The binder covers a largely nonpolar surface formed by the target's N-terminal helix, a short internal loop, a later helix and the C-terminal tail. The target is nucleoid-associated protein A3F80_04580, from unclassified Candidatus Melainabacteria, and the binder is a 77-residue helical minibinder. All structures and binding effects here are computed estimates, not measurements.

Target sequence: MDIQKMLKEAQELQKSLMQAQTELGKVDVKGVSGNGLVEVLMTAHGEVKDLKIKKEAVDPNDVETLEDLILSAFRDASGKALAVSQEKLGKLTGGRGLPPL

Starting binder: GYFARVERIVESDLSDEEKMRRLIALWREAYRAGSAAASLLLAQVIVFAKHTGYRFTPEEREELFIGPYEDRIRRRN

Here is the predicted structure of the unmutated complex.
Amino acid sequence: MDIQKMLKEAQELQKSLMQAQTELGKVDVKGVSGNGLVEVLMTAHGEVKDLKIKKEAVDPNDVETLEDLILSAFRDASGKALAVSQEKLGKLTGGRGLPPL
Amino acid sequence: GYFARVERIVESDLSDEEKMRRLIALWREAYRAGSAAASLLLAQVIVFAKHTGYRFTPEEREELFIGPYEDRIRRRN
Repeated sequence: MDIQKMLKEAQELQKSLMQAQTELGKVDVKGVSGNGLVEVLMTAHGEVKDLKIKKEAVDPNDVETLEDLILSAFRDASGKALAVSQEKLGKLTGGRGLPPL
Repeated sequence: GYFARVERIVESDLSDEEKMRRLIALWREAYRAGSAAASLLLAQVIVFAKHTGYRFTPEEREELFIGPYEDRIRRRN
């Protein structure tokens, strides 16, 4: 194995991965729960941008249901963000990058 | 630095499995230290795997790829 060629390939891969990370920060995903009662906006990079809760989701006598809806929307958003990230980064690493959750 | 250590590992008499184990250990050292070298070392681990056909274990995938992704998400949020 040519160590200088390997280093050059690694440097090119490093640059491509950094560029892909930047591009992932521009891609949004939306997590949803309760048929749209709660929505989370997140980048494919994992940055949370917004949370929307419809008034219909809010019952002062049942806070647990609202908590569950919020967590569910975050999990949905996170799963979508990971899927986008895996698709983008997996192409660069020949499938050796991010495994599924 | 790190490149000289990578060179010594890759050019050694070790099996590809043993070389990969040492390359991952080198990445781990840099990652835990917060070294700027960690990203290039990860790329070198991936390139070595490509050339040798090495398949990461589930534990290696967790440490190399999932953990650092989750760390970045935590920092952003």

Binder helices 1 and 3 mainly meet the target's N-terminal helix, while helix 4 reaches the other parts. Each candidate is compared with the baseline, the best design so far. Residues belong to the binder unless marked as the target's.

## Candidate 1

Following Q44F+R61E, predicted binding is reduced. In helix 3, Gln44 touches target Ala10, and Phe44 also reaches target Ile3, Met6 and Leu7. In helix 4, Glu61 adds a hydrogen bond to target Gln86. However, the binder shifts, and Val10, Tyr69 and Ile73 lose contacts, which may outweigh the local gains.

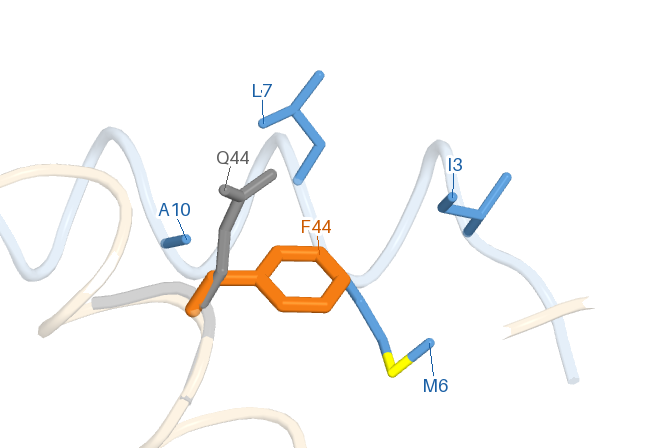
Q44F beside target Ile3, Met6, Leu7 and Ala10, with the old binder laid onto the new pose (old side chain gray, new orange, target blue). Dashes in these pictures mark polar contacts in a single prediction; the discussion ignores those that don't recur across predictions.

## Candidate 2

The computed outcome of S39K+F48V is a loss of affinity. Both sites lie in helix 3. Lys39 touches target Gln14 without serine's hydrogen bond, and the smaller Val48 keeps target Met6 but no longer reaches target Met1. Either loss could be responsible.

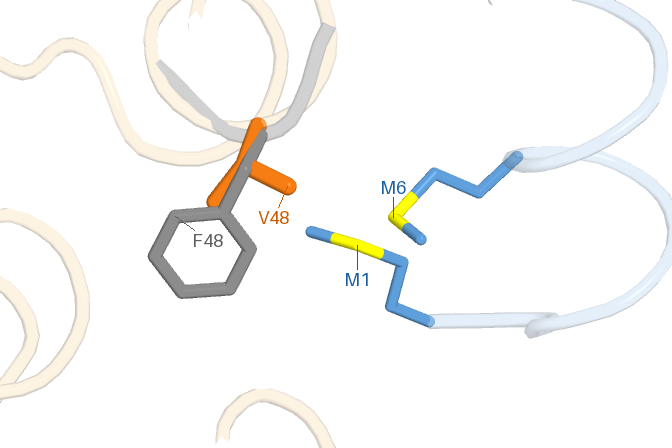
F48V with target Met1 and Met6.

## Candidate 3

My read on the F48Y prediction is probably no real difference in affinity. Tyrosine rests against target Met1 and Met6 just as phenylalanine does, so the ring appears to do the work. The baseline keeps Phe48.

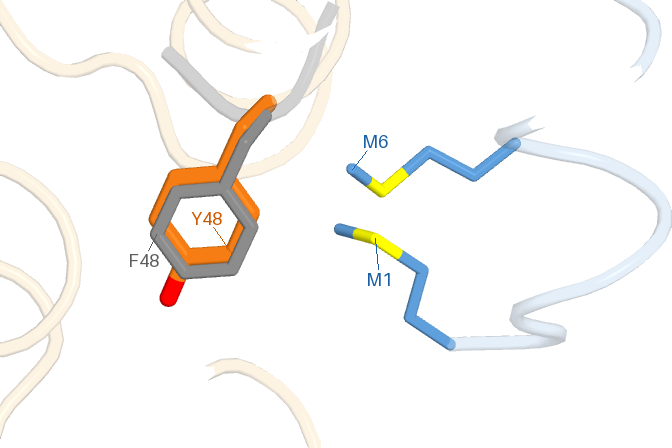
F48Y beside target Met1 and Met6.

## Candidate 4

Next to the baseline, the F3K variant is predicted to bind about equally well. Phe3 in helix 1 covers target Ile3 and Leu7, whereas lysine only grazes the latter. Glu7 moves from target Ile3 to target Leu7. The ring seems dispensable, but the edit is not kept.

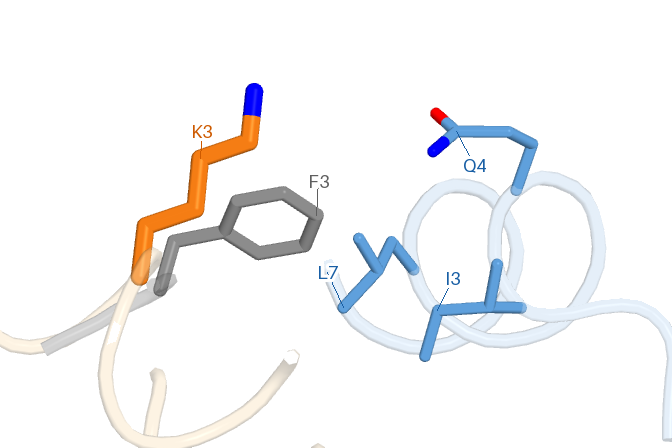
F3K with target Ile3, Gln4 and Leu7.

## Candidate 5

The sequence containing A37D+A43L is expected to bind more loosely. Position 37 has no lasting target contact either way. In helix 3, Ala43 sits against target Ala10, Leu13 and Gln14, and leucine extends to target Leu17 and Pro99. Meanwhile, Ser39 and Leu40 release target Gln14, and Ile46 releases target Leu13. Leucine may wedge the helices apart, though the new charge could also matter.

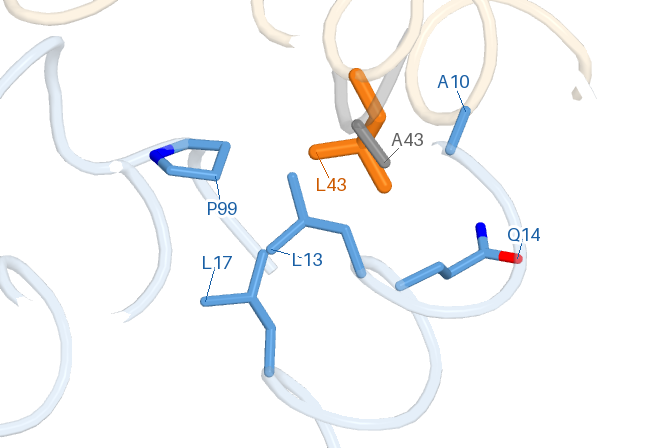
A43L among target Ala10, Leu13, Gln14, Leu17 and Pro99.

## Candidate 6

Following S39L+A49Q, modelled binding is essentially unaltered. Leu39 trades serine's hydrogen bond to target Gln14 for contact with target Gln14, Leu17 and Met18. Gln49 bonds to the backbone of target Gly97, where alanine had no steady partner, while Asn77 loses its packing against target Val48. These changes may cancel, and the baseline stands.

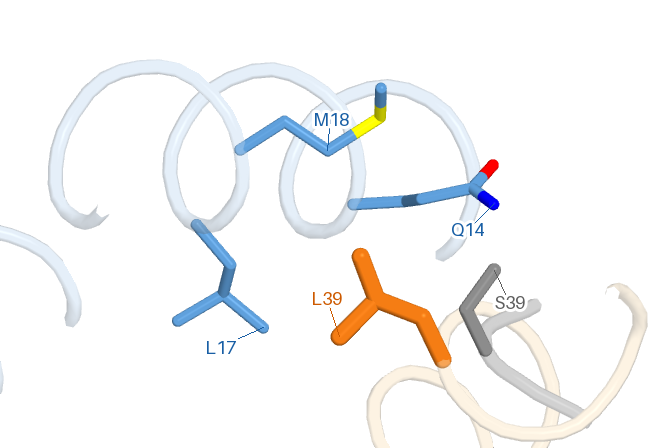
S39L with target Gln14, Leu17 and Met18.

## Candidate 7

The predicted outcome of F56S+Y69F is an improvement in binding. In the loop before helix 4, Phe56 has no steady target contact, but Ser56 meets target Pro99. Removing the hydroxyl at 69 keeps target Leu82 and Ser85 and adds target Ala81, plausibly a better nonpolar fit. Phe65 loses target Leu98. Neither edit can be credited alone, and both enter the baseline.

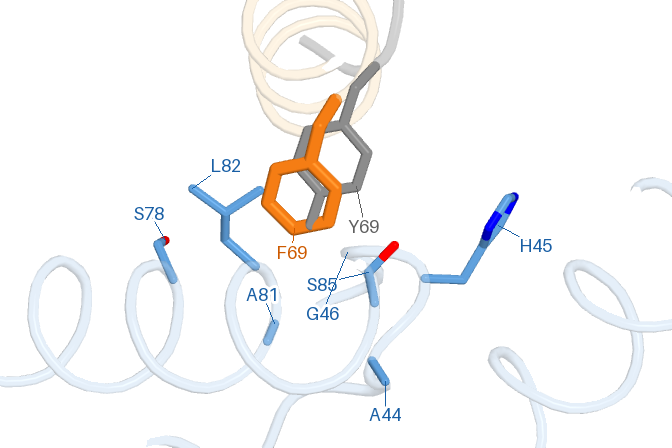
Y69F near target Ala81, Leu82 and Ser85 and the loop from Ala44 to Gly46.

## Candidate 8

My read on the H51W+F69V model is probably a large loss in affinity. In helix 3, Trp51 retains histidine's contact with target Met1 and hydrogen bond to target Glu9, adding target Asp2, Lys5 and Met6. Val69, however, gives up the ring's contacts and only brushes target Ser78. The binder shifts, and Ile73 and Asn77 release target Gly46, suggesting a poorly seated helix 4.

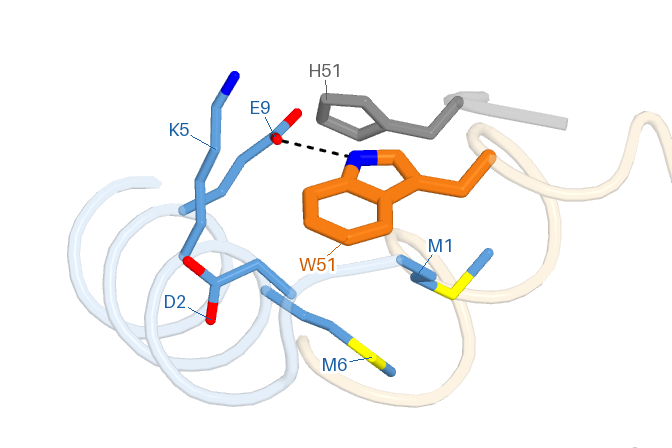
H51W with target Met1, Asp2, Lys5, Met6 and Glu9.

## Candidate 9

Next to the baseline, the L40H+R55G variant is predicted to bind far worse. No reliable arrangement emerges, so its contacts cannot be read. In the baseline, Leu40 lies against target Ala10, Gln11 and Gln14, and Arg55 skims target Gly97. A more polar residue in helix 3 or a more flexible loop could be at fault.

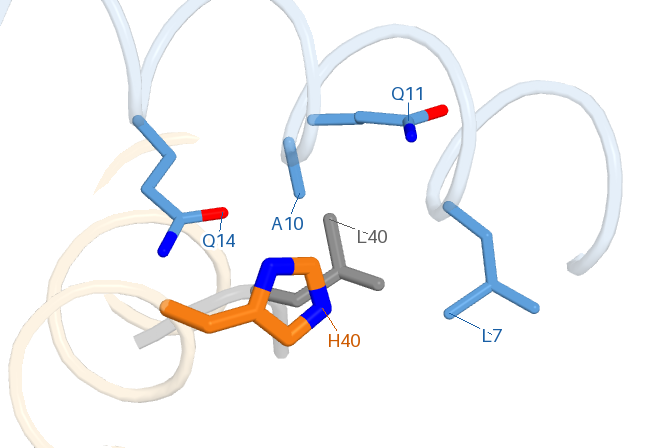
L40H with target Leu7, Ala10, Gln11 and Gln14.

## Candidate 10

The sequence containing I46V+F69Y is expected to bind much more loosely. Shortening Ile46 in helix 3 keeps target Leu13 but exchanges target Thr93 for Leu101. Tyr69 finds no steady partner as the binder shifts, and Asn77 loses its hydrogen bonds to the backbone of target Gly46 and Val48. Tyrosine does make contact in the starting design, so its hydroxyl alone is an incomplete explanation.

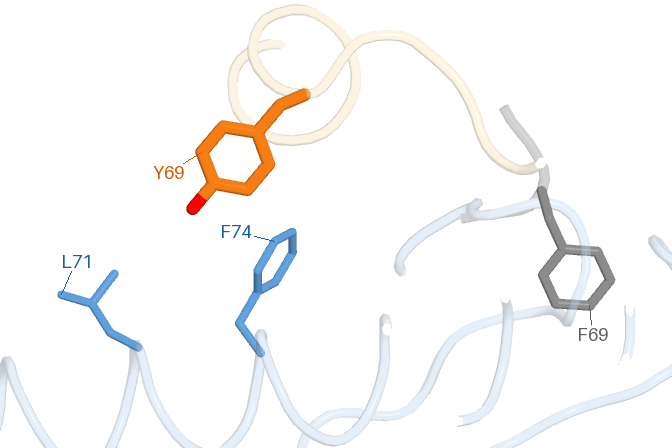
F69Y with target Leu71 and Phe74, the old binder laid onto the new pose.

## Candidate 11

Following T52F+F69I, predicted binding is reduced. Phe52 in helix 3 reaches target Met1, where threonine had no lasting contact. Ile69 keeps target Leu82 and Ser85 but swaps target Ala81 for Leu89. In helix 1, Phe3 and Glu7 lose target Ile3, and Val10 loses target Met6. The cost could arise at either end of the interface.

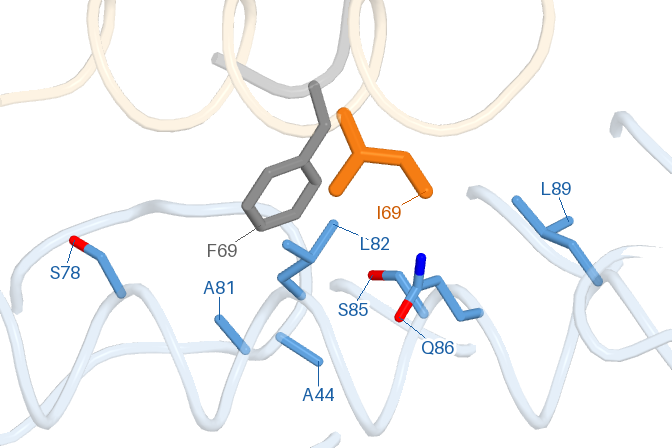
F69I near target Ala81, Leu82, Ser85 and Leu89.

## Candidate 12

The computed outcome of F69K is a large loss of affinity. Lysine holds none of the ring's contacts, the binder shifts, and Ile73 and Asn77 lose their hold around target Gly46. This single edit isolates position 69 and suggests that a charged side chain cannot replace the nonpolar anchor of helix 4.

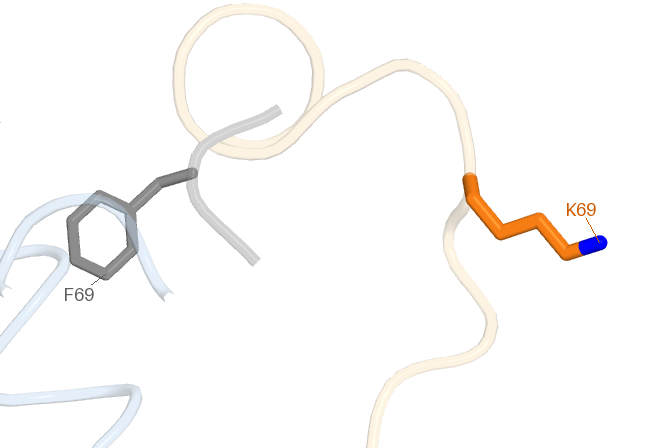
F69K with the old binder laid onto the new pose and no target residue near enough to draw.

## Candidate 13

My read on the R76L prediction is probably a gain in affinity. Near the end of helix 4, Arg76 only grazes target His45 in this baseline, whereas leucine settles against target Glu47. Leu42 also gains target Leu101, and Phe65 gains target Pro100. A compact nonpolar side chain may fit better than a long, lightly engaged one. Leu76 joins the baseline.

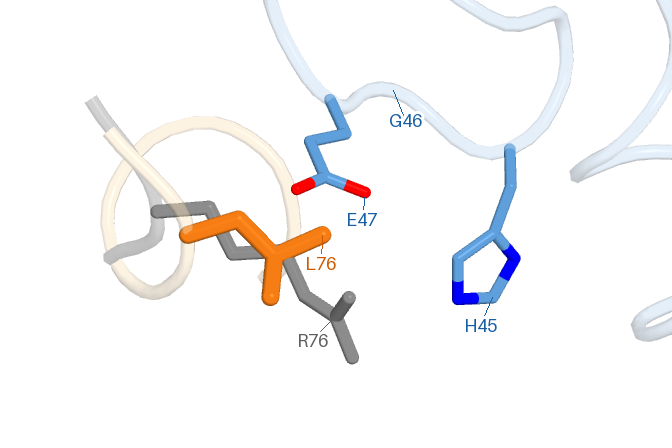
R76L beside target His45, Gly46 and Glu47.

## Candidate 14

Next to the baseline, the L40K+R72W variant is predicted to bind far worse. Lys40 keeps target Gln14 but loses target Ala10 and Gln11. In helix 4, Trp72 still touches target His45 but lacks arginine's hydrogen bonds to its side chain and backbone. Asn77 also loses its bonds to the target loop. Either edit could account for the drop.

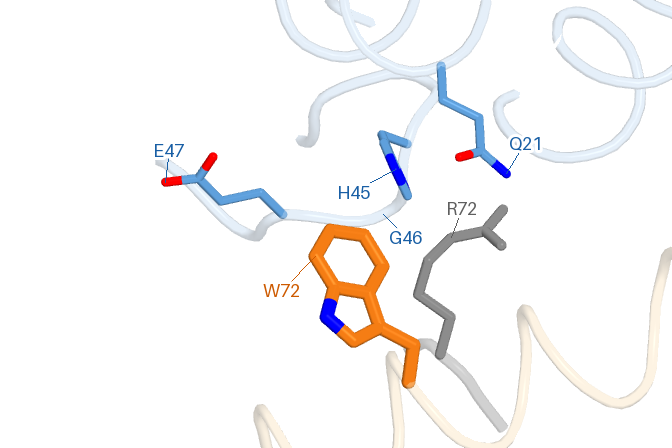
R72W with target Gln21, His45, Gly46 and Glu47.

## Candidate 15

The sequence containing S56D+I66N is expected to bind much more loosely. Ser56 now hydrogen-bonds to the backbone of target Gly97, while aspartate only skims target Gly97 and Leu98. In helix 4, polar Asn66 gives up isoleucine's contact with target Leu82, and nearby Phe65, Phe69 and Arg72 each lose an interaction. This pair alone cannot separate the causes.

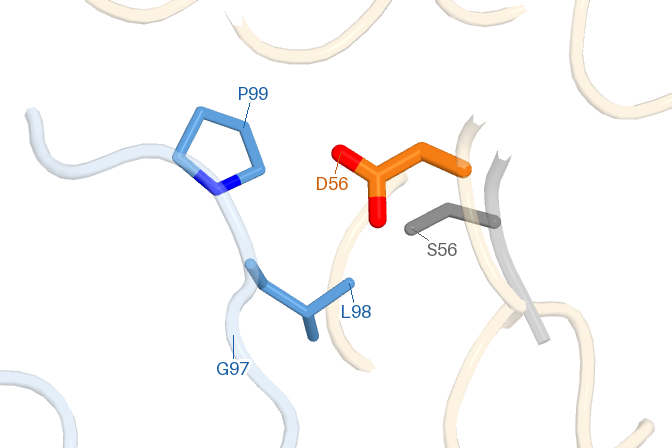
S56D with target Gly97, Leu98 and Pro99.

## Candidate 16

Following E7K+F65Q, modelled binding is sharply reduced. Lys7 touches target Ile3 as glutamate does. Phe65 in helix 4 spans target Pro99, Pro100 and Leu101, but glutamine keeps only the last, and Asn77 detaches from the target loop. Losing the ring against this nonpolar tail seems the likelier cause, though the charge reversal is not tested separately.

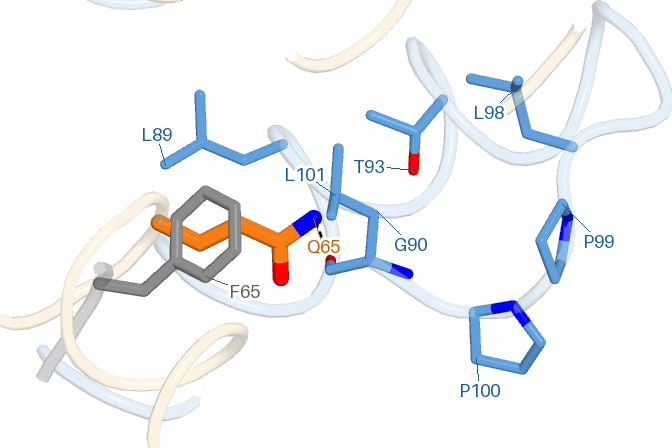
F65Q near target Thr93, Leu98, Pro99, Pro100 and Leu101.

## Candidate 17

The predicted outcome of S56D alone is no real change in binding. Aspartate replaces the hydrogen bonds to target Gly97 with contact against target Leu98 and Pro99. Those bonds therefore look replaceable, and the large loss in candidate 15 points to I66N, alone or in combination. Ser56 stays.

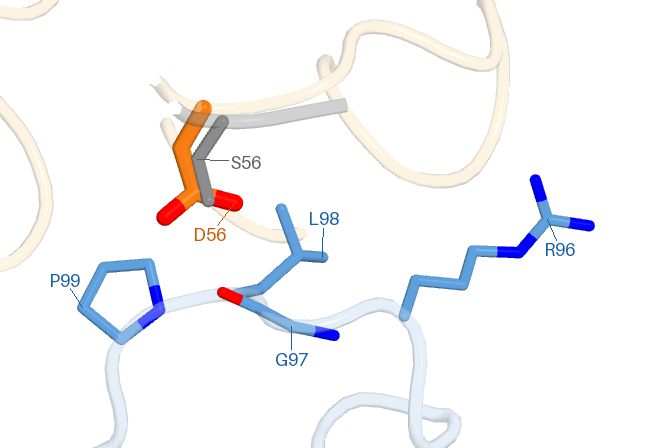
S56D beside target Arg96, Gly97, Leu98 and Pro99.

## Candidate 18

My read on the Y54W+F65L model is probably a loss in affinity. Loop residue Tyr54 hardly reaches target Gly97 and Leu98, while Trp54 rests on target Leu98 and hydrogen-bonds through its backbone to target Arg96. Leu65 keeps target Pro99 but exchanges target Pro100 and Leu101 for Gln86, Gly97 and Leu98. The tail seems to rearrange, but the contacts do not clearly explain the loss.

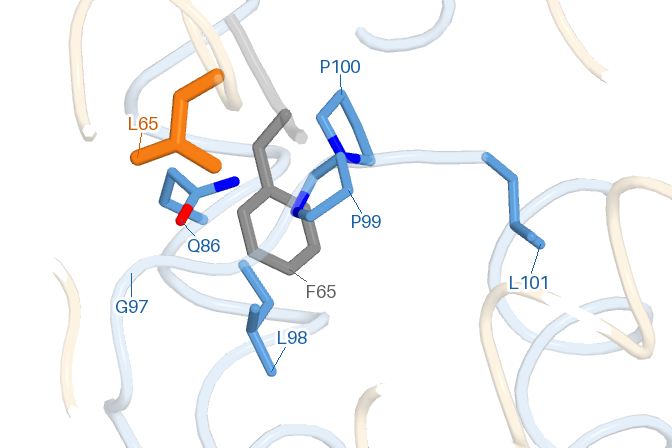
F65L with target Gln86 and the stretch from Gly97 to Leu101.

## What the target favors

The best design overall is candidate 13, carrying F56S+Y69F+R76L. It has a confidently modelled interface and is predicted to bind better than the start.

Final binder: GYFARVERIVESDLSDEEKMRRLIALWREAYRAGSAAASLLLAQVIVFAKHTGYRSTPEEREELFIGPFEDRIRRLN

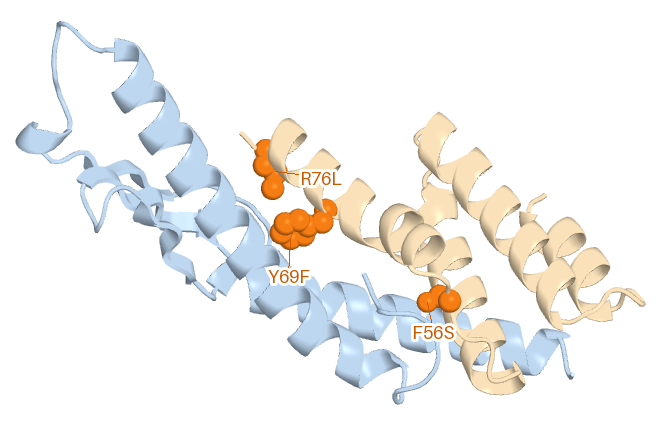
The final complex, with the target pale blue, the binder pale orange and side chains that differ from the start as orange spheres.

Along the target's N-terminal helix, the predictions favor a nonpolar face on helix 3: Leu40, small Ala43, Ile46, Val47 and an aromatic ring at 48, with His51 bonding to target Glu9. Much of this rests on paired edits, and Val47 is untested. Positions 3 and 56 each tolerate a charged replacement.

On helix 4, they favor Phe69 and Ile66 against the patch around target Leu82, Phe65 against the target's tail, and Leu76 beside target Glu47. Arg72 and Asn77 supply hydrogen bonds to the target loop from His45 to Val48, and loss of the Asn77 bonds repeatedly accompanies large predicted drops.

The predictions argue most clearly against lysine at 69, and more tentatively against polar residues at 40, 65 and 66. They also discourage added bulk at 43 or 44, where new contacts come with the loss of established ones.